Designing a minibinder against an Mga helix-turn-helix domain-containing protein

The site on this target, an Mga helix-turn-helix domain-containing protein from Weissella diestrammenae, posed a problem of mixed chemistry. Its largely helical surface placed phenylalanine, leucine and isoleucine among charged side chains. A binder had to shield the oily groups from water while leaving the nearby charges either solvated or paired.

Target sequence: MNGEIMEIDNFFLNSRDIEKVQLIEFLLKINESIIEFDTIATEMFLSDYLIKQAVKDINLDALSINLPVLLEVKKRTIIKKPFLSRFINLQLRKLYFEHSENAIFSSHQSLLKKKLRL

The starting design was a 64-residue minibinder that met the target with two helices and the loop between them.

Starting sequence: PSSEEELIEELLELLARMFDEIEERAREVNPDMEKVSDEEWEEIYREVEPEVKKEMIEVLKRNQ

All structures and outcomes described here were computed predictions, and none was checked by experiment. Each variant was made from the best design so far and compared with it.

1. With E5M in the binder's first helix, the complex was predicted to be about as stable as before. Binder Glu5 had only grazed target Gln109, and methionine made similarly slight contact with target Leu112. A nonpolar side chain helps mainly when it becomes buried, and this one probably remained too exposed. The starting design was kept.

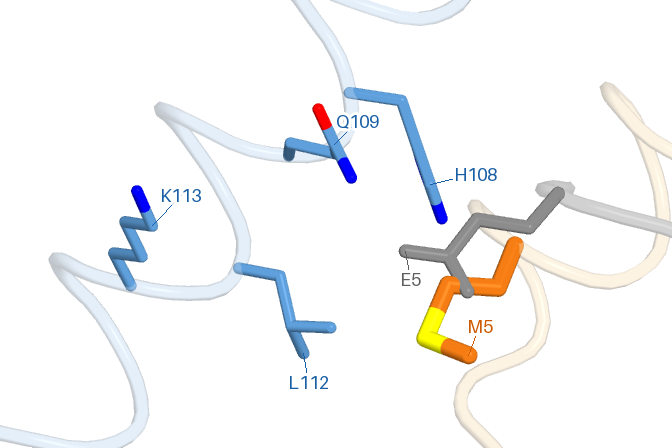
The E5M site, with the old side chain in gray, the new one in orange, and target His108, Gln109, Leu112 and Lys113 in blue. Only one of the repeated predictions is pictured each time, with dashes for its possible hydrogen bonds; the text goes by what most predictions agree on, which may be fewer bonds.

2. The F19W variant appeared, in the prediction, to bind less strongly than the starting design. Phe19, in the binder's first helix, had nestled among target Leu90, Arg93, Lys94 and Phe97. With tryptophan there, the binder could not be placed reliably, so its new contacts were unknown. The larger ring may have been too bulky for the space. Phe19 stayed.

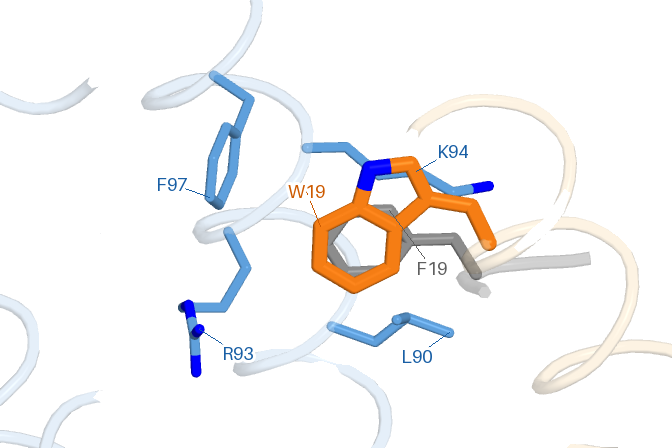
F19W shown with target Leu90, Arg93, Lys94 and Phe97.

3. L15V amounted to an upgrade in predicted binding. Both leucine and valine at this first-helix position rested against target Phe12 and Phe97. The shorter side chain may have fitted more comfortably beside the two rings, although the unchanged partners left the gain unexplained. L15V was carried forward.

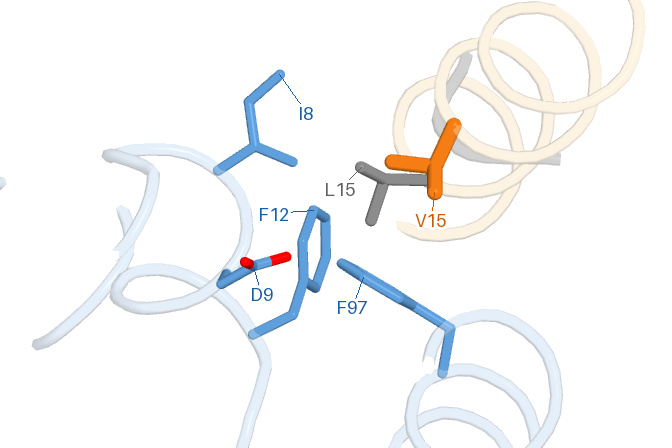
L15V shown with target Ile8, Asp9, Phe12 and Phe97.

4. When E49D was made in the binder's second helix, predicted binding rose sharply. Glu49 had touched target Met6 and formed a salt bridge with target Arg93, whereas aspartate, one methylene shorter, only brushed target Glu4 and Ile5. The binder shifted: its Glu5 gained a hydrogen bond to target Ser110 and contact with Leu111, and its Glu9 paired with target Lys114. Binder Ile8, Glu23 and Met56 lost contact with target Ile104, Leu90 and Phe11, respectively. Giving up one salt bridge apparently allowed a better overall fit. E49D joined L15V in the best design so far.

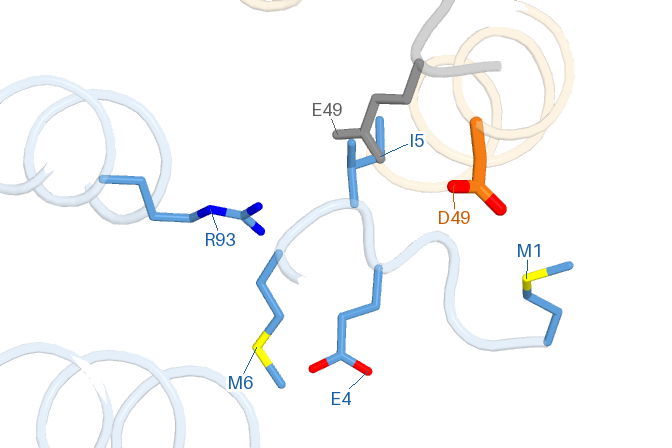
E49D shown with target Glu4, Ile5, Met6 and Arg93.

5. Once the binder acquired D38E in its second helix, the modelled complex was less stable. Asp38 had lain against target Arg86 and hydrogen-bonded to its backbone. Glutamate preserved both interactions and added a salt bridge to that arginine. However, the binder moved, separating its Glu5 from target Leu111 and its Leu12 from target Phe97 and Ile104. These losses probably outweighed the bridge and the new contacts of binder Met56 with target Glu7 and Phe11. Asp38 was retained.

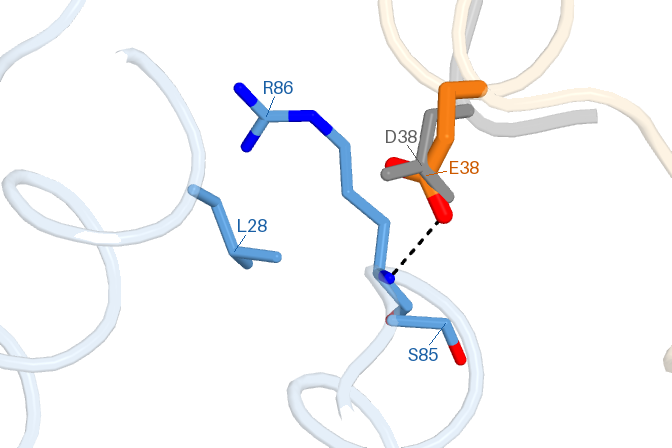
D38E shown with target Leu28, Ser85 and Arg86.

6. The M33Q variant was predicted to bind less strongly than the best design so far. In the binder's loop, methionine and glutamine both leaned on target Phe87, but a polar amide was probably a poorer partner for the ring than a thioether. Contacts also changed along the first helix, where binder Val15 and Met18 left target Asp9, so the cost may not have been wholly local. Met33 stayed.

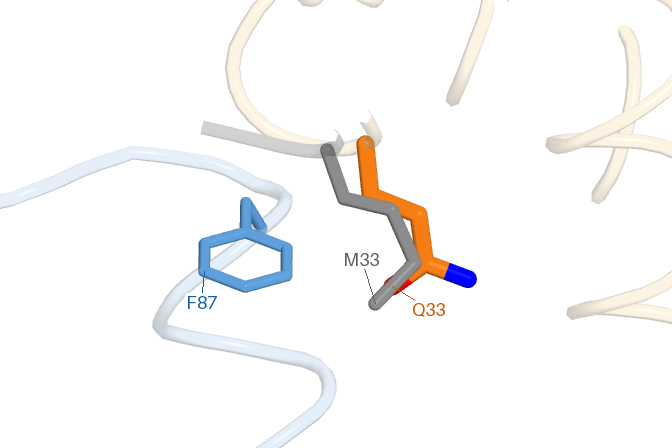
M33Q shown with target Phe87.

7. L12F was a neutral mutation for computed binding. Leu12, in the binder's first helix, had contacted target Phe12, Phe97, Ile104 and Phe105. Phenylalanine kept the first two partners and met target Glu101, while binder Glu5 and Glu9 lost their links to target Ser110, Leu111 and Lys114. Contact between aromatic rings may have offset those losses. The mutation was not adopted.

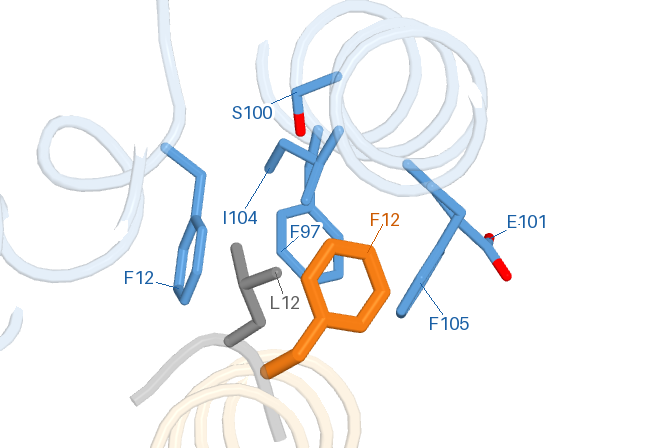
L12F shown with target Phe12, Phe97, Glu101, Ile104 and Phe105.

8. Making E34Q in the binder's loop lowered predicted binding. Glutamine has nearly the shape of glutamate without the charge, and both lay against target Phe87. Elsewhere, some contacts formed, but binder Glu9 lost its salt bridge to target Lys114, and binder Leu12 parted from target Phe97 and Ile104. The negative charge may have mattered, though the local contact did not show why. Glu34 was kept.

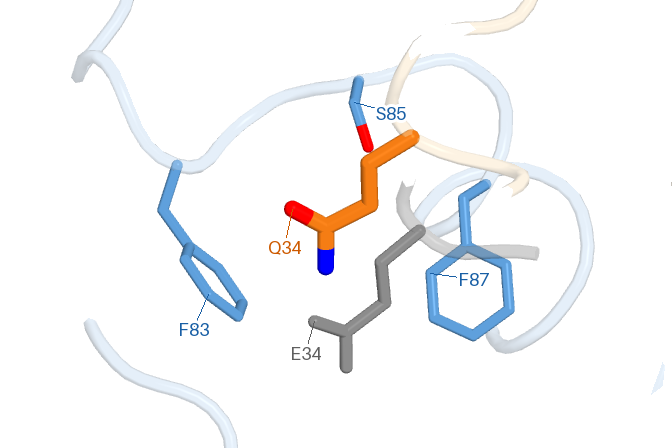
E34Q shown with target Phe83, Ser85 and Phe87.

9. With E34I at the same position, the complex was predicted to be far less stable. Isoleucine still reached target Phe87, but the binder shifted, and its Glu5 and Glu9 lost their hold on target Ser110, Leu111 and Lys114. An oily side chain might seem a natural partner for phenylalanine, yet removing the charge and branching near the backbone may have disturbed the loop. The variant was set aside.

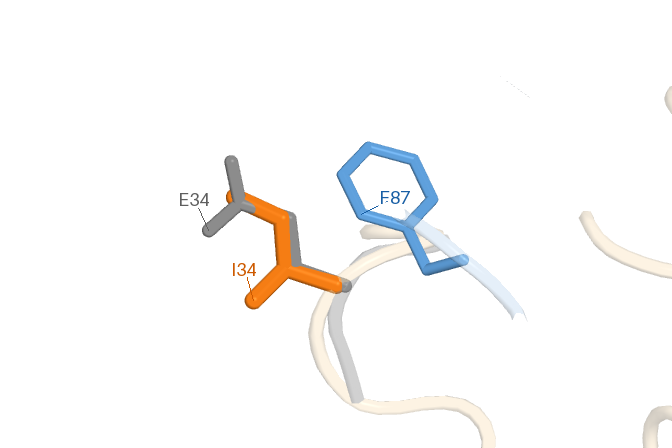
E34I shown with target Phe87.

10. The E42Y variant seemed, as modelled, to bind much less strongly than the best design so far. Glu42, in the binder's second helix, had formed a salt bridge with target Arg86. Tyrosine remained against the arginine but offered no opposite charge. Losing that pair was the likeliest cause, although other contacts also rearranged. Glu42 stayed.

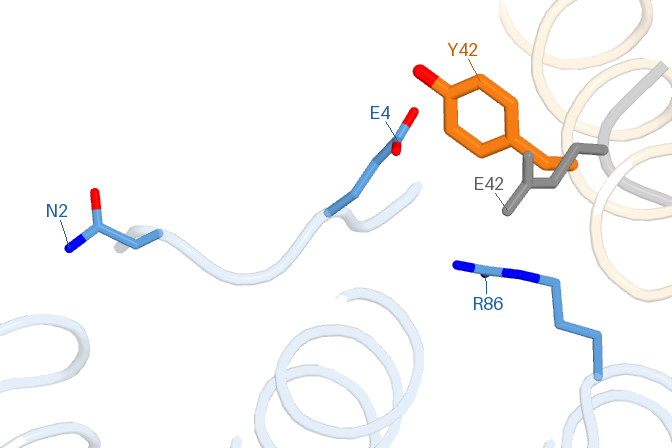
E42Y shown with target Asn2, Glu4 and Arg86.

11. E23I counted as a large downgrade in predicted binding. Glu23, in the binder's first helix, had run alongside target Lys94 and paired with its charge. Isoleucine lost both interactions and only skimmed target Leu90. The mutation apparently sacrificed a useful salt bridge while burying little nonpolar surface in return, and it was dropped.

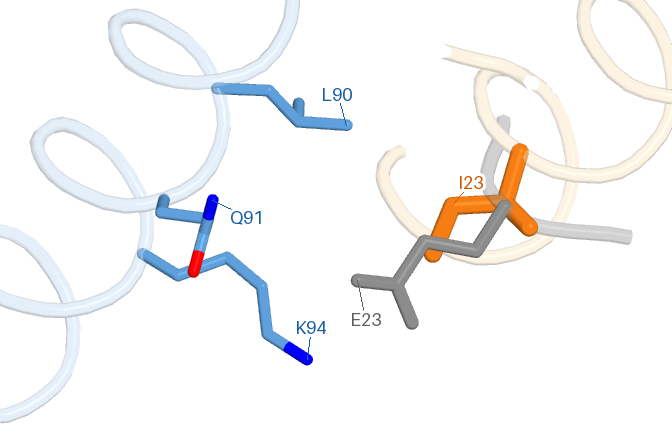
E23I shown with target Leu90, Gln91 and Lys94.

12. When A16I was introduced into the first helix, computed binding fell steeply. Binder Ala16 had scarcely reached target Phe97, whereas isoleucine pressed against target Lys94 and Glu98. The binder moved, gaining a salt bridge from its Asp20 to target Lys94 but losing the links from its Glu5 and Glu9 to target Ser110, Leu111 and Lys114. Alanine's small size had probably allowed the helix to sit properly, so its sparse contact did not imply room to fill. Ala16 was retained.

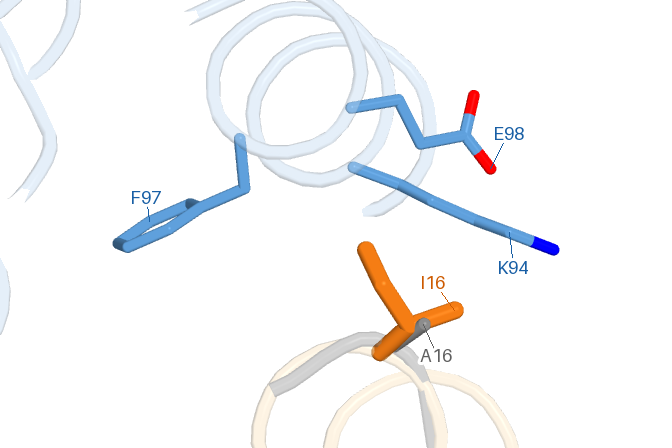
A16I shown with target Lys94, Phe97 and Glu98, with the old binder overlaid on the new pose.

13. Given E34D in the binder's loop, the modelled complex became much less stable. Aspartate preserved the charge but lost the contact with target Phe87 and only grazed Ser85. The binder shifted, and its Asp38 gained a salt bridge to target Arg86 while its Glu5 and Glu9 lost their partners. Together with E34Q and E34I, this suggested that the position needed both the reach and the charge of glutamate. Glu34 stayed.

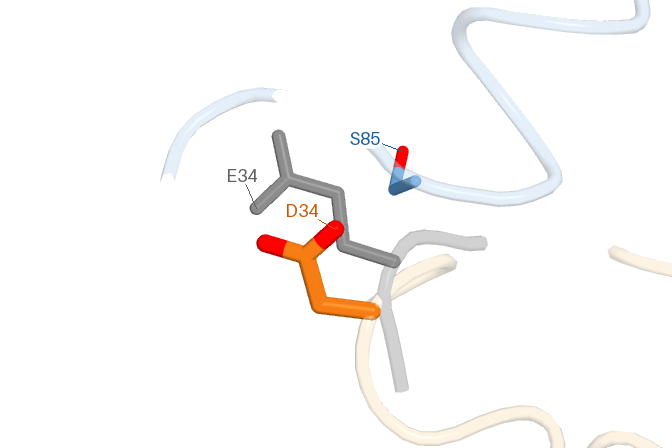
E34D shown with target Ser85, with the old binder overlaid on the new pose.

14. The M56F variant was predicted to bind more strongly than the best design so far. Met56, in the binder's second helix, had contacted target Ile8, and phenylalanine engaged both Ile8 and target Phe11. Its broad, nonpolar ring probably covered this oily patch better, even though binder Tyr45 lost contact with target Ile5. M56F was carried forward with L15V+E49D.

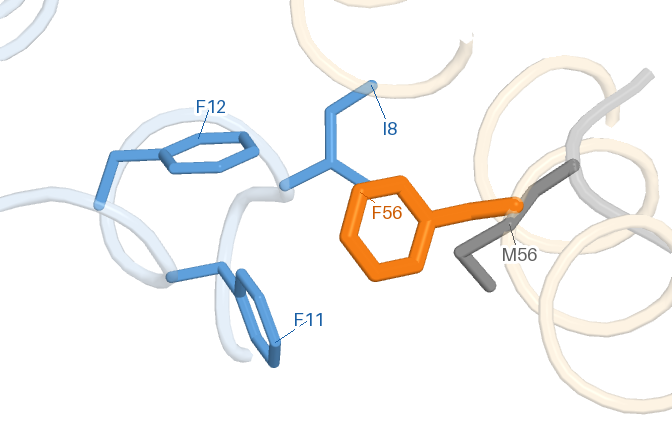
M56F shown with target Ile8, Phe11 and Phe12.

15. D38E, now made in the design containing Phe56, was a large downgrade in expected binding. Like aspartate, glutamate touched target Ser85 and Arg86 and hydrogen-bonded to the Arg86 backbone. This time it added no salt bridge, and binder Glu42 lost its close packing with that arginine. The longer side chain may have disturbed the fit in both backgrounds, although this small contact change did not explain the size of the drop. Asp38 was kept.

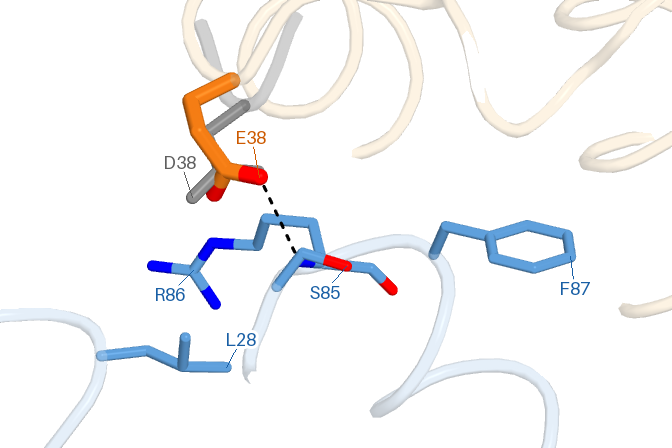
D38E shown with target Leu28, Ser85, Arg86 and Phe87.

16. Making F56Y reduced predicted binding. Tyrosine at this binder position kept the contact with target Ile8 but lost target Phe11. Farther away, the hydrogen bond from binder Glu5 to target Ser110 was among the other losses. A hydroxyl is costly to bury without a partner, and it may have turned the ring away from the nonpolar patch. Phe56 stayed.

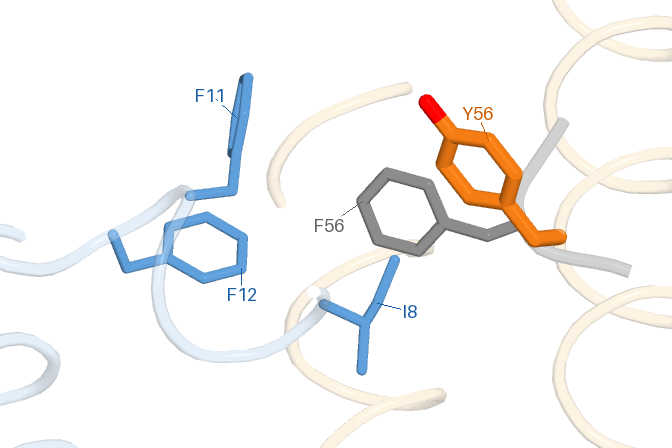
F56Y shown with target Ile8, Phe11 and Phe12.

The best design overall carried L15V+E49D+M56F. It was predicted to bind far better than the starting design, and its interface was modelled with confidence.

Final sequence: PSSEEELIEELLELVARMFDEIEERAREVNPDMEKVSDEEWEEIYREVDPEVKKEFIEVLKRNQ

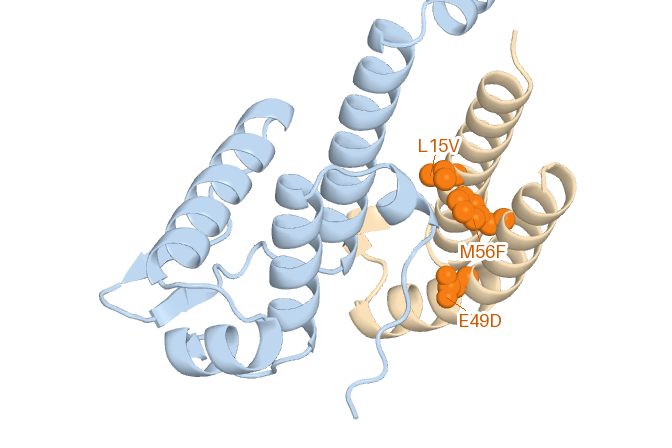
The whole final complex, with the target in pale blue, the binder in pale orange, and the side chains that differ from the start as orange spheres.

The predictions favored a binder with nonpolar side chains of closely matched size. Val15 suited target Phe12 and Phe97, and binder position 12 accepted leucine or phenylalanine beside the same rings. Binder Phe19 fitted among target Leu90, Arg93, Lys94 and Phe97, binder Met33 met target Phe87, and binder Phe56 covered target Ile8 and Phe11. Binder Trp41 also lay against target Arg86, Phe87 and Leu90, but was never varied.

Around these contacts, the predictions favored acidic binder residues of particular lengths: Glu23 for target Lys94, Asp38 and Glu42 for target Arg86, and Glu34 beside target Phe87. At binder position 49 they preferred the shorter aspartate, even at the cost of a salt bridge. They disfavored extra bulk at binder positions 16 and 19, added polarity at 33 and 56, removal of the charge at 23, 34 or 42, and a change in the length of the acid at 34 or 38.